How a two-helix minibinder meets an FCD domain, one step at a time

The target is an FCD domain-containing protein from Acidobacteriota, and the sequence shown may be a single domain of it. The binder is a 75-residue minibinder that lays two helices across a group of target helices. Every structure and every binding outcome here comes from computation; none has been tested in the lab.

Target sequence: MSKPFMSGGKPARHMKDQMLEPLSGTLQLGARAYGALWNGIVGGRIEPGTQLRPDAIAEQLEISTTPVREALHRLEGDGLVVKLPYQGWFVREFTEQEVRELYEMRAALECFSVRLACERITDTEVARLREHQAVGEAALRDGDMDAYRIYNRDLHAAIMAAARNSYLSSLMGQLTLQSQILMAKTIRLLGRPSRAIEEHHELIELIANRQTKAAQKLMERHILSALEDIVRFGIRGHAEAADESGGSGLKSHGGSDRLLRRHGRDL

Starting binder sequence: MKYDFNSLEYLAGMIKEFKEMYKENKELLAEYENGPDKDTPKGKEIMADLKPMIISLDALIFYYQIRYDARKARS

Predicted starting complex, target first:
């Protein structure tokens, strides 16, 4: 547990002749609050639709409400929370249609990345992709799902970097962050990592051999199959109440004050 | 609000702070993994909180670095 330190302020009124560095104080605490909130949201401890009360968050983080509100605005700018007039702040909740639209756009952009990568990738970059693949295979063999998620992120980013298109990278940045919140509710993707890693191996070789159309088709299938898993296990499986308890009620949006402090979830 | 959430200065500041948090959490995790509370219920609870935070900060550093590099290539 990391505790942000709040001091009672002090040498107040004699910092005149020397300028303050405008970003150091407030940005620091706002960035720290952002990180803590992001971890709770992506880790699944703070569920989509949960109300984010600035006063309660400030109390849990042991800081004032100002940096908490700044963190909430930053999270809103990244598409992870929403502010509803007169109701407050909420973790963004995606409809199934919004998830499909997000992943359709990811597929379009990642397929374009693959096309450019096939044209532009160097032998050194191909060797690096193969090294990433080996790391992912080791992570999966060891059952280290955290290492596998890092590998998956790094592989897709390396393909995108090989495309050498900064506008493409910029557009993907926000979509990638939003994808992390969608993965928070996915409980198990049985067989998904094993199948995905086989697809990565095939994709790397298609790119290395500059087989552009085949590589694009494989990337599209890869992204859209991840979409179907999220819809099936993250949205429909959750909503159908097909769980073994049978009597699961509707999820409540209240009572979240312990979520930020204690209950770590792997992944 | 004065922040341009896409400026190089904003992105660099966020990356810097996430890296500091990452280092702090890694050091604290190492203290518990090598200390007397490694196997106590309290120590296990603290380590279970630290590990997801470290992973989240690594991801945030990664994604913000992508945004920074993309923005810098256009400036």
């Amino acid at each position: 547990m990391s505790k942000p330190f709040m001091s009672g302020g002090k040498p107040a009124r004699h910092m005149k002749d020397q300028m303050l560095e405008p970003l150091s104080g407030t940005l620091q605490l706002g960035a720290r609050a952002y990180g803590a909130l992001w971890n709770g949201i992506v880790g699944g401890r703070i569920e989509p639709g949960t109300q984010l009360r600035p006063d309660a968050i400030a109390e849990q983080l042991e800081i004032s409400t100002t940096p908490v509100r700044e963190a909430l605005h930053r999270l809103e700018g990244d598409g992870l929370v929403v502010k509803l007039p007169y109701q407050g702040w909420f973790v963004r909740e995606f409809t199934e249609q919004e998830v499909r639209e997000l992943y359709e756009m990811r597929a379009a952009l990642e397929c374009f990345s693959v096309r450019l990568a096939c044209e532009r990738i160097t032998d050194t970059e191909v060797a690096r992709l193969r090294e990433h693949q080996a790391v992912g295979e080791a992570a999966l063999r060891d059952g280290d799902m955290d290492a596998y998620r890092i590998y998956n992120r790094d592989l897709h980013a390396a393909i995108m970097a090989a495309a050498r298109n900064s506008y493409l990278s910029s557009l993907m940045g926000q979509l990638t962050l939003q994808s992390q919140i969608l993965m928070a509710k996915t409980i198990r993707l049985l067989g998904r990592p094993s199948r995905a890693i086989e697809e990565h191996h095939e994709l790397i070789e298609l790119i290395a051999n500059r087989q552009t159309k085949a590589a694009q088709k494989l990337m599209e299938r890869h992204i859209l199959s991840a979409l179907e898993d999220i819809v099936r296990f993250g949205i429909r499986g959750h909503a159908e109440a097909a769980d073994e308890s049978g009597g699961s009620g509707l999820k409540s949006h209240g009572g979240s004050d312990r979520l930020l402090r204690r209950h770590g979830r792997d992944l | 609000m004065k922040y341009d959430f896409n400026s190089l200065e904003y992105l660099a500041g966020m990356i810097k702070e996430f890296k500091e948090m990452y280092k702090e959490n890694k050091e604290l995790l190492a203290e518990y993994e090598n200390g007397p509370d490694k196997d106590t219920p309290k120590g296990k609870e603290i380590m279970a909180d630290l590990k997801p935070m470290i992973i989240s900060l690594d991801a945030l550093i990664f994604y913000y670095q992508i945004r920074y590099d993309a923005r810098k290539a256009r400036s």

In the starting model, the binder's first helix runs along target residues Gln28, Ala31, Arg32 and Tyr34, with Arg74 nearby. Its Glu17 and Glu24 both form salt bridges with the target's Arg32. The second helix covers more varied ground. Binder Leu60 sits against the target's Tyr34 and Trp38, Asp58 pairs with Arg153, Phe62 rests on Arg153, Asp154 and Ala157, and Arg67 pairs with Asp78. Each step below changes the current lead, meaning the best design so far.

Problem: Step 1 tries Y10W+E20D on the first helix. Binder Tyr10 leans on the target's Arg74, while Glu20 only grazes Gln28 and Arg32. Does a larger aromatic ring, paired with a shorter acid, change anything?

Solution: The pair is predicted to be tolerated, with no real gain, so the starting design remains the current lead. Trp10 has only a glancing contact with Arg74, and Asp20 only grazes Arg32. Both positions probably lie at the edge of the interface, where small changes in size matter little.

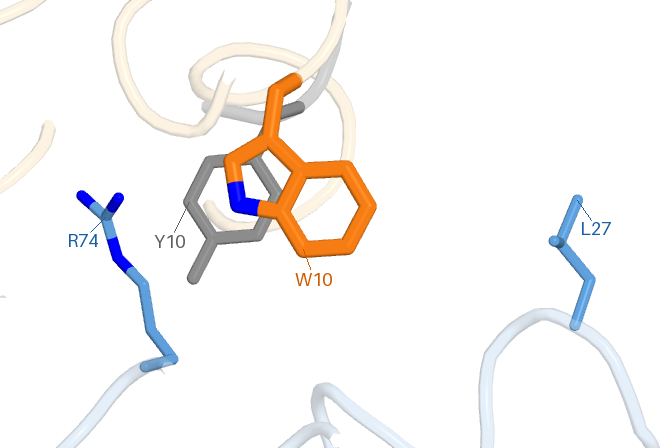
Y10W, with the old side chain in gray, the new one in orange and the target's Leu27 and Arg74 in blue. These views use one predicted model apiece and draw its polar contacts as dashes; the discussion ignores those that don't recur across predictions.

Problem: Step 2 combines E17L+F62L+Y64S. Binder Glu17 touches the target's Gln28 and Ala31 and bridges to Arg32; Phe62 covers Arg153, Asp154 and Ala157; Tyr64 hydrogen-bonds to Tyr34 and Asp78. Can simpler side chains do these jobs?

Solution: The combination is predicted to be severely damaging, and the lead stays put. The model no longer places the binder reliably, so new contacts can't be read. One likely factor is that leucine has no charge to offer Arg32, though three changes arrive together and none can be singled out.

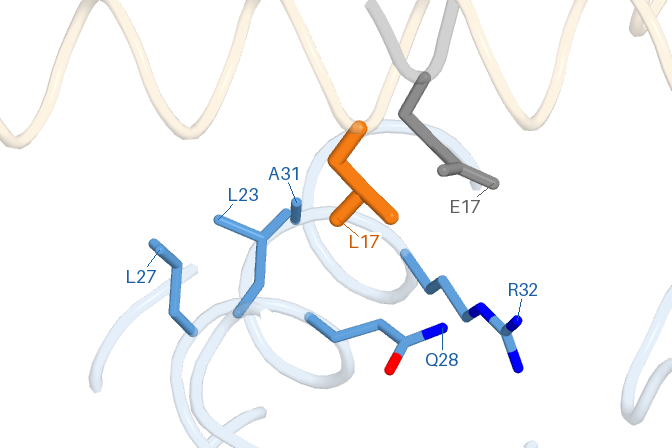
E17L, near the target's Leu23, Leu27, Gln28, Ala31 and Arg32.

Problem: Step 3 makes F18I+L60Y. Binder Phe18 sits against the target's Ala31 and Tyr34, and Leu60 against Tyr34 and Trp38. What if the ring moves from one helix to the other?

Solution: Computed binding goes down sharply, and the substitutions are dropped. Again the model gives no dependable placement. Tyrosine is bulkier and more polar than leucine, which may suit position 60 poorly, but the effect of F18I can't be separated from it.

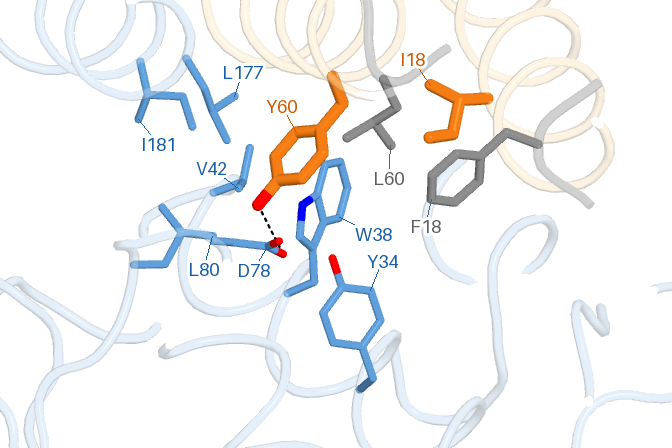
F18I and L60Y, with target residues including Tyr34, Trp38, Asp78 and Leu177.

Problem: Step 4 tests M14E+E24Y+M53G. Binder Met14 touches the target's Ala31, Tyr34 and Arg74, Glu24 bridges to Arg32, and Met53 rests on Ala36 and Asn39. Can a charge, a ring and a bare glycine replace them?

Solution: Predicted affinity is far lower, so the lead is unchanged. The binder's position is too uncertain to trace individual contacts. Glycine removes the whole side chain at position 53, which plausibly costs contact area, but the blame may be shared among all three.

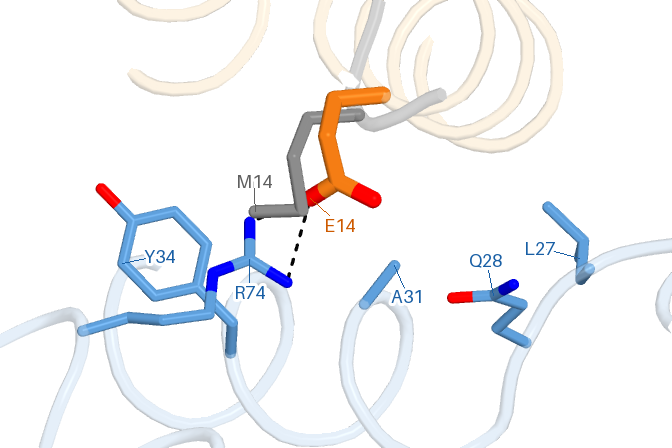
M14E, beside the target's Leu27, Gln28, Ala31, Tyr34 and Arg74.

Problem: Step 5 is E17D+L50F+F62G. Binder Glu17 and Phe62 hold the contacts described in step 2, while Leu50 has no steady contact with the target. Is a shorter acid enough at 17, and is the ring at 62 needed?

Solution: The trio is predicted to weaken binding drastically and isn't carried forward. No trustworthy arrangement emerges from the model. Losing the entire Phe62 side chain is a reasonable suspect, though the test doesn't isolate it.

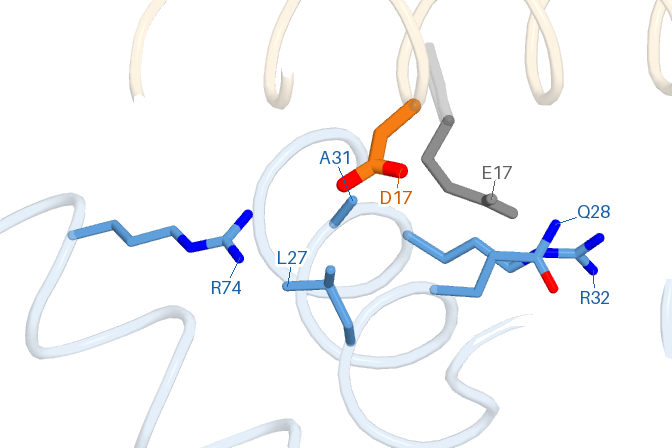
E17D, near the target's Leu27, Gln28, Ala31, Arg32 and Arg74.

Problem: Step 6 brings E45A+A59D. Binder Glu45 has no steady target contact, and Ala59 rests on the target's Trp38, with Arg149 and Arg153 close by. What does an acid do there?

Solution: This pair is predicted to strengthen binding by a large margin, and it becomes the current lead. Asp59 forms salt bridges with both Arg149 and Arg153, while Ala45 still touches nothing steadily. Placing a negative charge beside two positive ones is the likely reason, although the two substitutions were not tested apart.

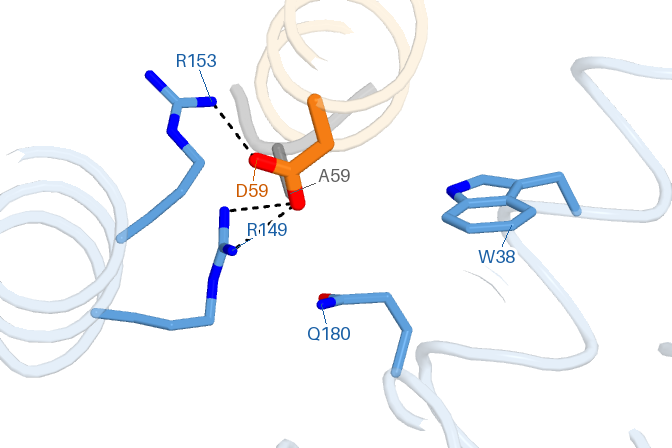
A59D, with the target's Trp38, Arg149, Arg153 and Gln180.

Problem: Step 7 applies E24Q+D59S+R74K to the new lead. Binder Glu24 bridges to the target's Arg32, Asp59 bridges to Arg149 and Arg153, and the binder's own Arg74 rests on Tyr167. Can neutral polar groups replace the two acids?

Solution: The set is predicted to be strongly harmful and is set aside. Gln24 only brushes Arg32. Ser59 touches Trp38 and hydrogen-bonds to Arg153, but has no bridge to either arginine. Lys74 keeps its contact with Tyr167. The loss of negative charge facing the target's arginines fits the result.

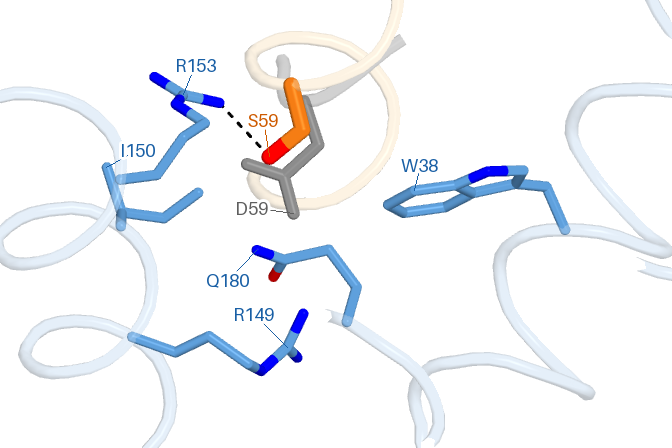
D59S, with the target's Trp38, Arg149, Ile150, Arg153 and Gln180.

Problem: Step 8 tries L60F+Y63I. Binder Leu60 lies against the target's Tyr34 and Trp38. Tyr63 touches Arg153, Thr176, Leu177 and Gln180, with a hydrogen bond to Gln180. Is there room to trade size between these neighbors?

Solution: Computed binding drops steeply, so the lead holds. Yet Phe60 keeps both old contacts and adds Leu177, while Ile63 touches Gly173, Thr176 and Leu177 and gives up Arg153 and Gln180. These contacts don't explain so large a fall.

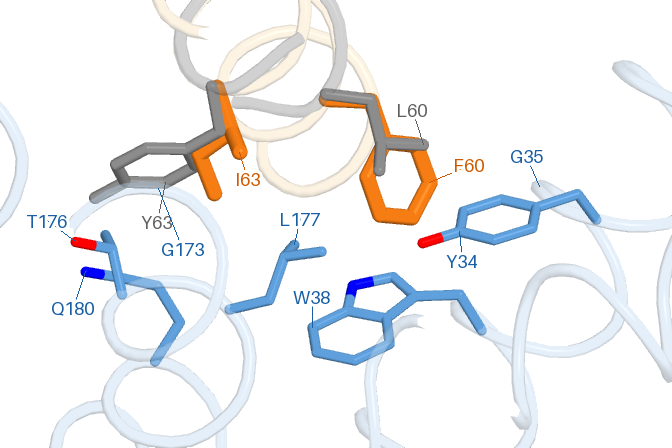
L60F and Y63I, with target residues including Tyr34, Trp38, Thr176, Leu177 and Gln180.

Problem: Step 9 makes E20Q+L60K. Binder Glu20 has no steady contact in the current lead, and Leu60 still sits on the target's Tyr34 and Trp38. Could a lysine at 60 reach the acidic Asp78?

Solution: It does reach, but the pair is predicted to be highly damaging and is rejected. Lys60 bridges to Asp78, hydrogen-bonds to Tyr34 and stays against Trp38, while several first-helix contacts disappear. Putting a charge in a largely greasy, aromatic spot may cost more than the new bridge returns.

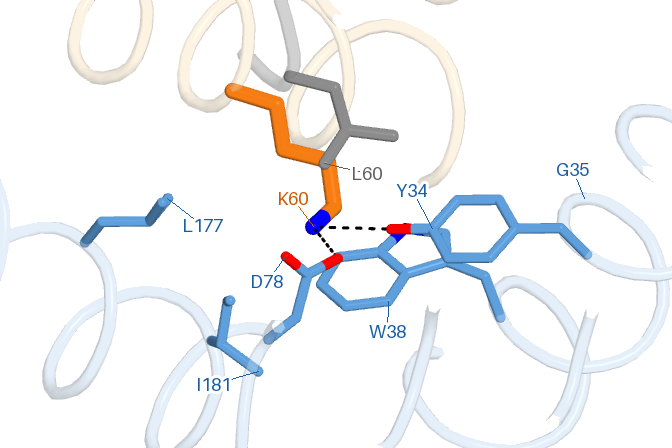
L60K, with the target's Tyr34, Gly35, Trp38, Asp78, Leu177 and Ile181.

Problem: Step 10 pairs F5R+D59E. Binder Phe5 rests on the target's His73 and Arg74, and Asp59 bridges to Arg149 and Arg153. Does a longer acid hold both arginines?

Solution: Predicted affinity is lower, and the lead keeps its Phe5 and Asp59. Glu59 bridges only to Arg149, and Arg5 moves to Gly77. The missing bridge to Arg153 may contribute, but F5R could matter as well.

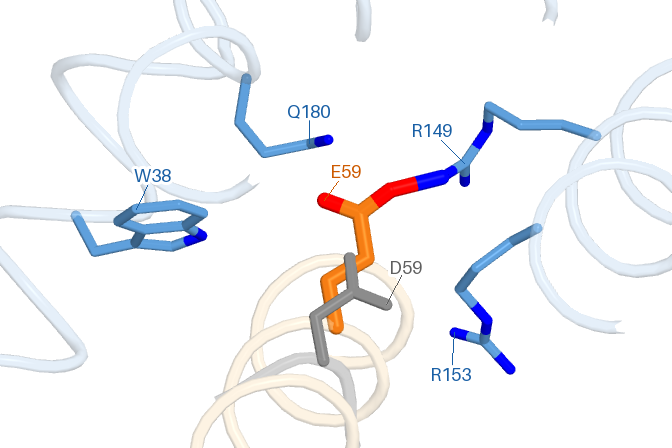
D59E, with the target's Trp38, Arg149, Arg153 and Gln180.

Problem: Step 11 combines P52F+M53F+Y63T on the second helix. Binder Pro52 only grazes the target's Asn39, Met53 touches Gly35 and Asn39, and Tyr63 reaches Arg153, Thr176, Leu177 and Gln180. What follows from two added rings and one removed?

Solution: The trio is predicted to be advantageous and becomes the current lead. Phe52 now covers Asn39, Val42, Gly43 and Asp146, Phe53 keeps its two contacts, and Thr63 retains Thr176 and Leu177. The wider cover from Phe52 is a plausible source of the gain, though it isn't isolated.

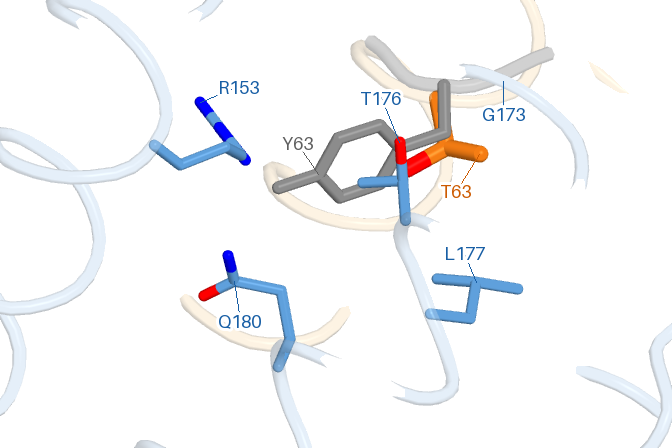
Y63T, with the target's Arg153, Gly173, Thr176, Leu177 and Gln180.

Problem: Step 12 tests E17D+Y64H. Binder Glu17 touches the target's Gln28, Ala31 and Arg32 and bridges to Arg32. Tyr64 sits on Tyr34 and hydrogen-bonds to Asp78. How much do length and ring type matter?

Solution: The changes are predicted to weaken binding, and the lead is kept. Asp17 touches only Ala31, and His64 stays on Tyr34 but swaps its hydrogen bond to the target's Arg74. The shorter acid's lost bridge to Arg32 is a likely contributor.

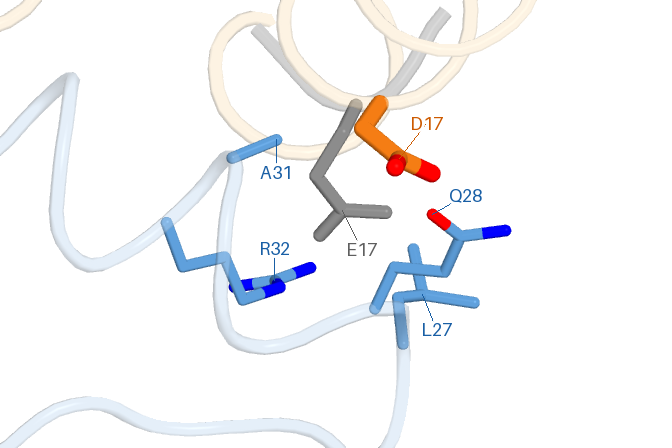
E17D, with the target's Leu27, Gln28, Ala31 and Arg32.

Problem: Step 13 is E24K+D49N. Binder Glu24 bridges to the target's Arg32, while Asp49 makes no steady contact. What happens when the charge at 24 is reversed?

Solution: The pair is predicted to be harmful, so neither substitution is kept. Lys24 holds no steady target contact, and Asn49 has none either. A positive side chain has no attraction to offer Arg32, which probably accounts for at least part of the loss.

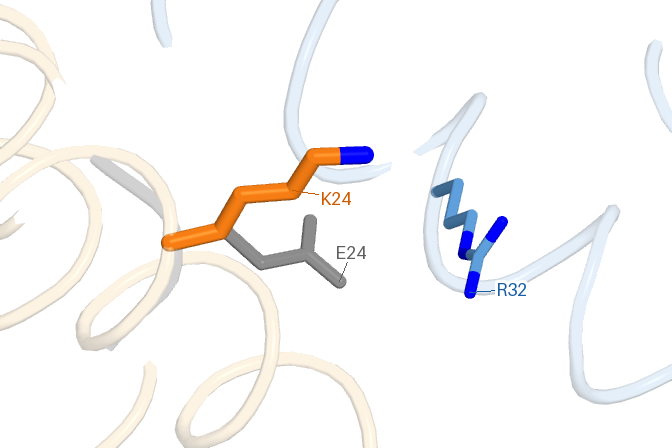
E24K, beside the target's Arg32.

Problem: Step 14 tries F5Y+E17W+F62D. Binder Phe5 rests on the target's His73 and Arg74, Glu17 bridges to Arg32, and Phe62 covers Arg153, Asp154 and Ala157. Can a ring replace the acid at 17 while an acid replaces the ring at 62?

Solution: Computed binding falls heavily, and the lead survives. Tyr5 keeps Arg74 only. Trp17 touches Leu27, Gln28 and Ala31 but loses Arg32. Asp62 bridges to Arg153, yet it sits near the like-charged Asp154, a probable penalty among several possible ones.

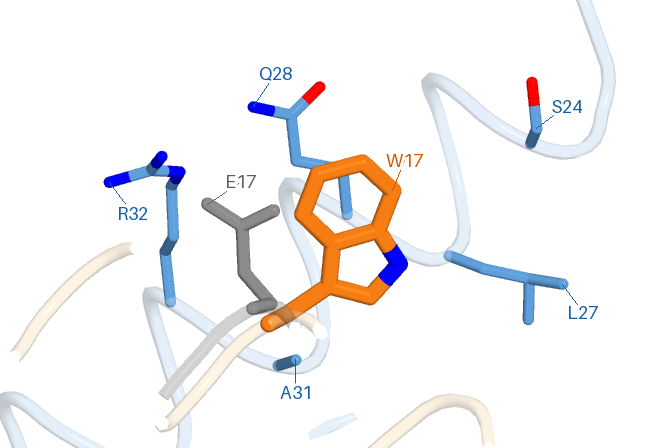
E17W, with the target's Ser24, Leu27, Gln28, Ala31 and Arg32.

Problem: Step 15 places two arginines, F53R+F62R. Binder Phe53 touches the target's Gly35 and Asn39, and Phe62 sits on Arg153, Asp154 and Ala157. Will positive charge find partners here?

Solution: Only in part: the pair is predicted to be very damaging and goes no further. Arg62 bridges to Asp154 but crowds Arg153, and Arg53 keeps Asn39 while lying near Arg45. Repulsion between like charges is the likely trouble.

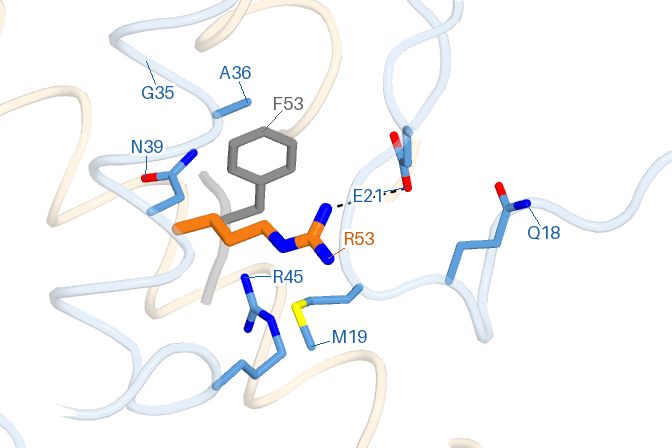
F53R, with target residues including Gly35, Ala36, Asn39 and Arg45.

Problem: Step 16 makes the milder F62Y+I66M. Binder Phe62 keeps the contacts just described, and Ile66 rests on the target's Met160. Do close relatives serve equally well?

Solution: They are predicted to be harmless, but with no improvement the current lead stands. Tyr62 holds Arg153 and Ala157 and exchanges Asp154 for Thr176; Met66 shifts from Met160 to Gly173. Keeping an aromatic at 62 and a greasy side chain at 66 probably preserves the fit.

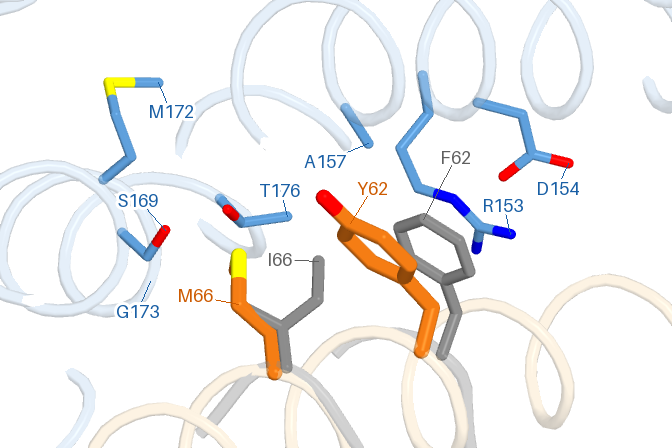
F62Y and I66M, with target residues including Arg153, Asp154, Ala157, Gly173 and Thr176.

Problem: Step 17 applies K2E+D58K+L60I. Binder Lys2 has no steady contact, Asp58 bridges to the target's Arg153 and also hydrogen-bonds to it through its backbone, and Leu60 touches Tyr34, Trp38 and Leu177. How does the second helix respond?

Solution: The set is predicted to be profoundly damaging and is discarded. Lys58 touches Ile150 but loses both links to Arg153, Ile60 loses Leu177, and Glu2 still contacts nothing steadily. Reversing the charge opposite Arg153 is a likely cause, although L60I may add to it.

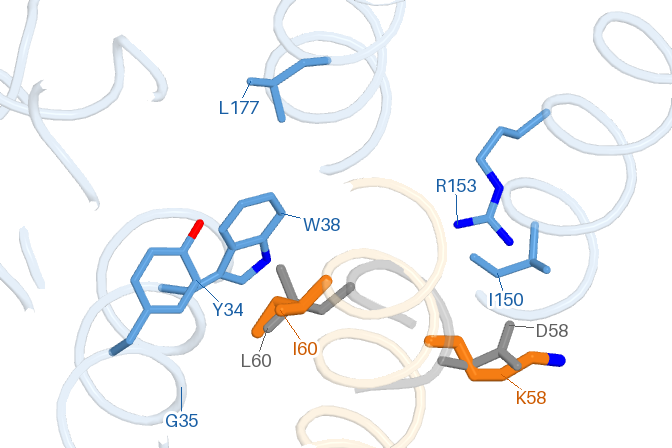
D58K and L60I, with the target's Tyr34, Gly35, Trp38, Ile150, Arg153 and Leu177.

The best design is therefore the lead from step 11, which carries E45A+P52F+M53F+A59D+Y63T and is predicted to bind far better than the start.

Final binder sequence: MKYDFNSLEYLAGMIKEFKEMYKENKELLAEYENGPDKDTPKGKAIMADLKFFIISLDDLIFTYQIRYDARKARS

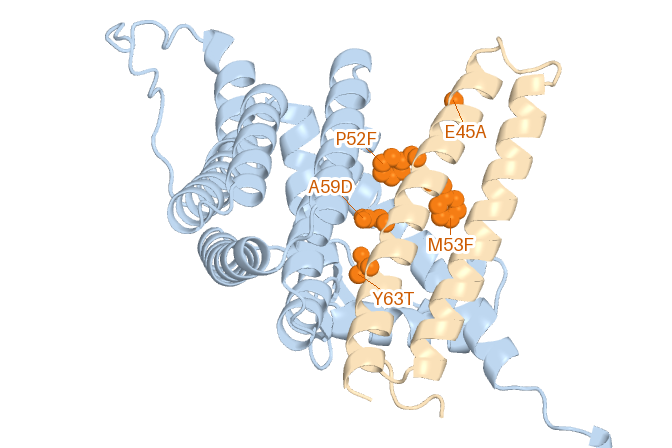
The whole final complex, with the target in pale blue, the binder in pale orange and the side chains that differ from the start as orange spheres.

What does this target want from a binder? The predictions favor acids facing its arginines: glutamate at binder positions 17 and 24 for Arg32, and aspartate at 58 and 59 for Arg153 and Arg149. Shorter, neutral or reversed replacements at these sites all appear in weaker designs, as does the longer glutamate at 59, though always alongside other changes.

Between the target's Tyr34 and Trp38, leucine at position 60 is the safest choice; tyrosine, phenylalanine, lysine and isoleucine all occur in failed combinations. Position 62 favors an aromatic, with phenylalanine and tyrosine predicted about equal, while leucine, glycine, aspartate and arginine all sit in much weaker sets. Phenylalanines at 52 and 53 and threonine at 63 came in together with a predicted gain, so their separate worth is unknown.

Above all, the predictions advise against placing positive charge near the target's Arg32, Arg45 or Arg153, and against assuming that a new salt bridge, such as the one Lys60 makes with Asp78, will repay the loss of a well-fitted greasy side chain.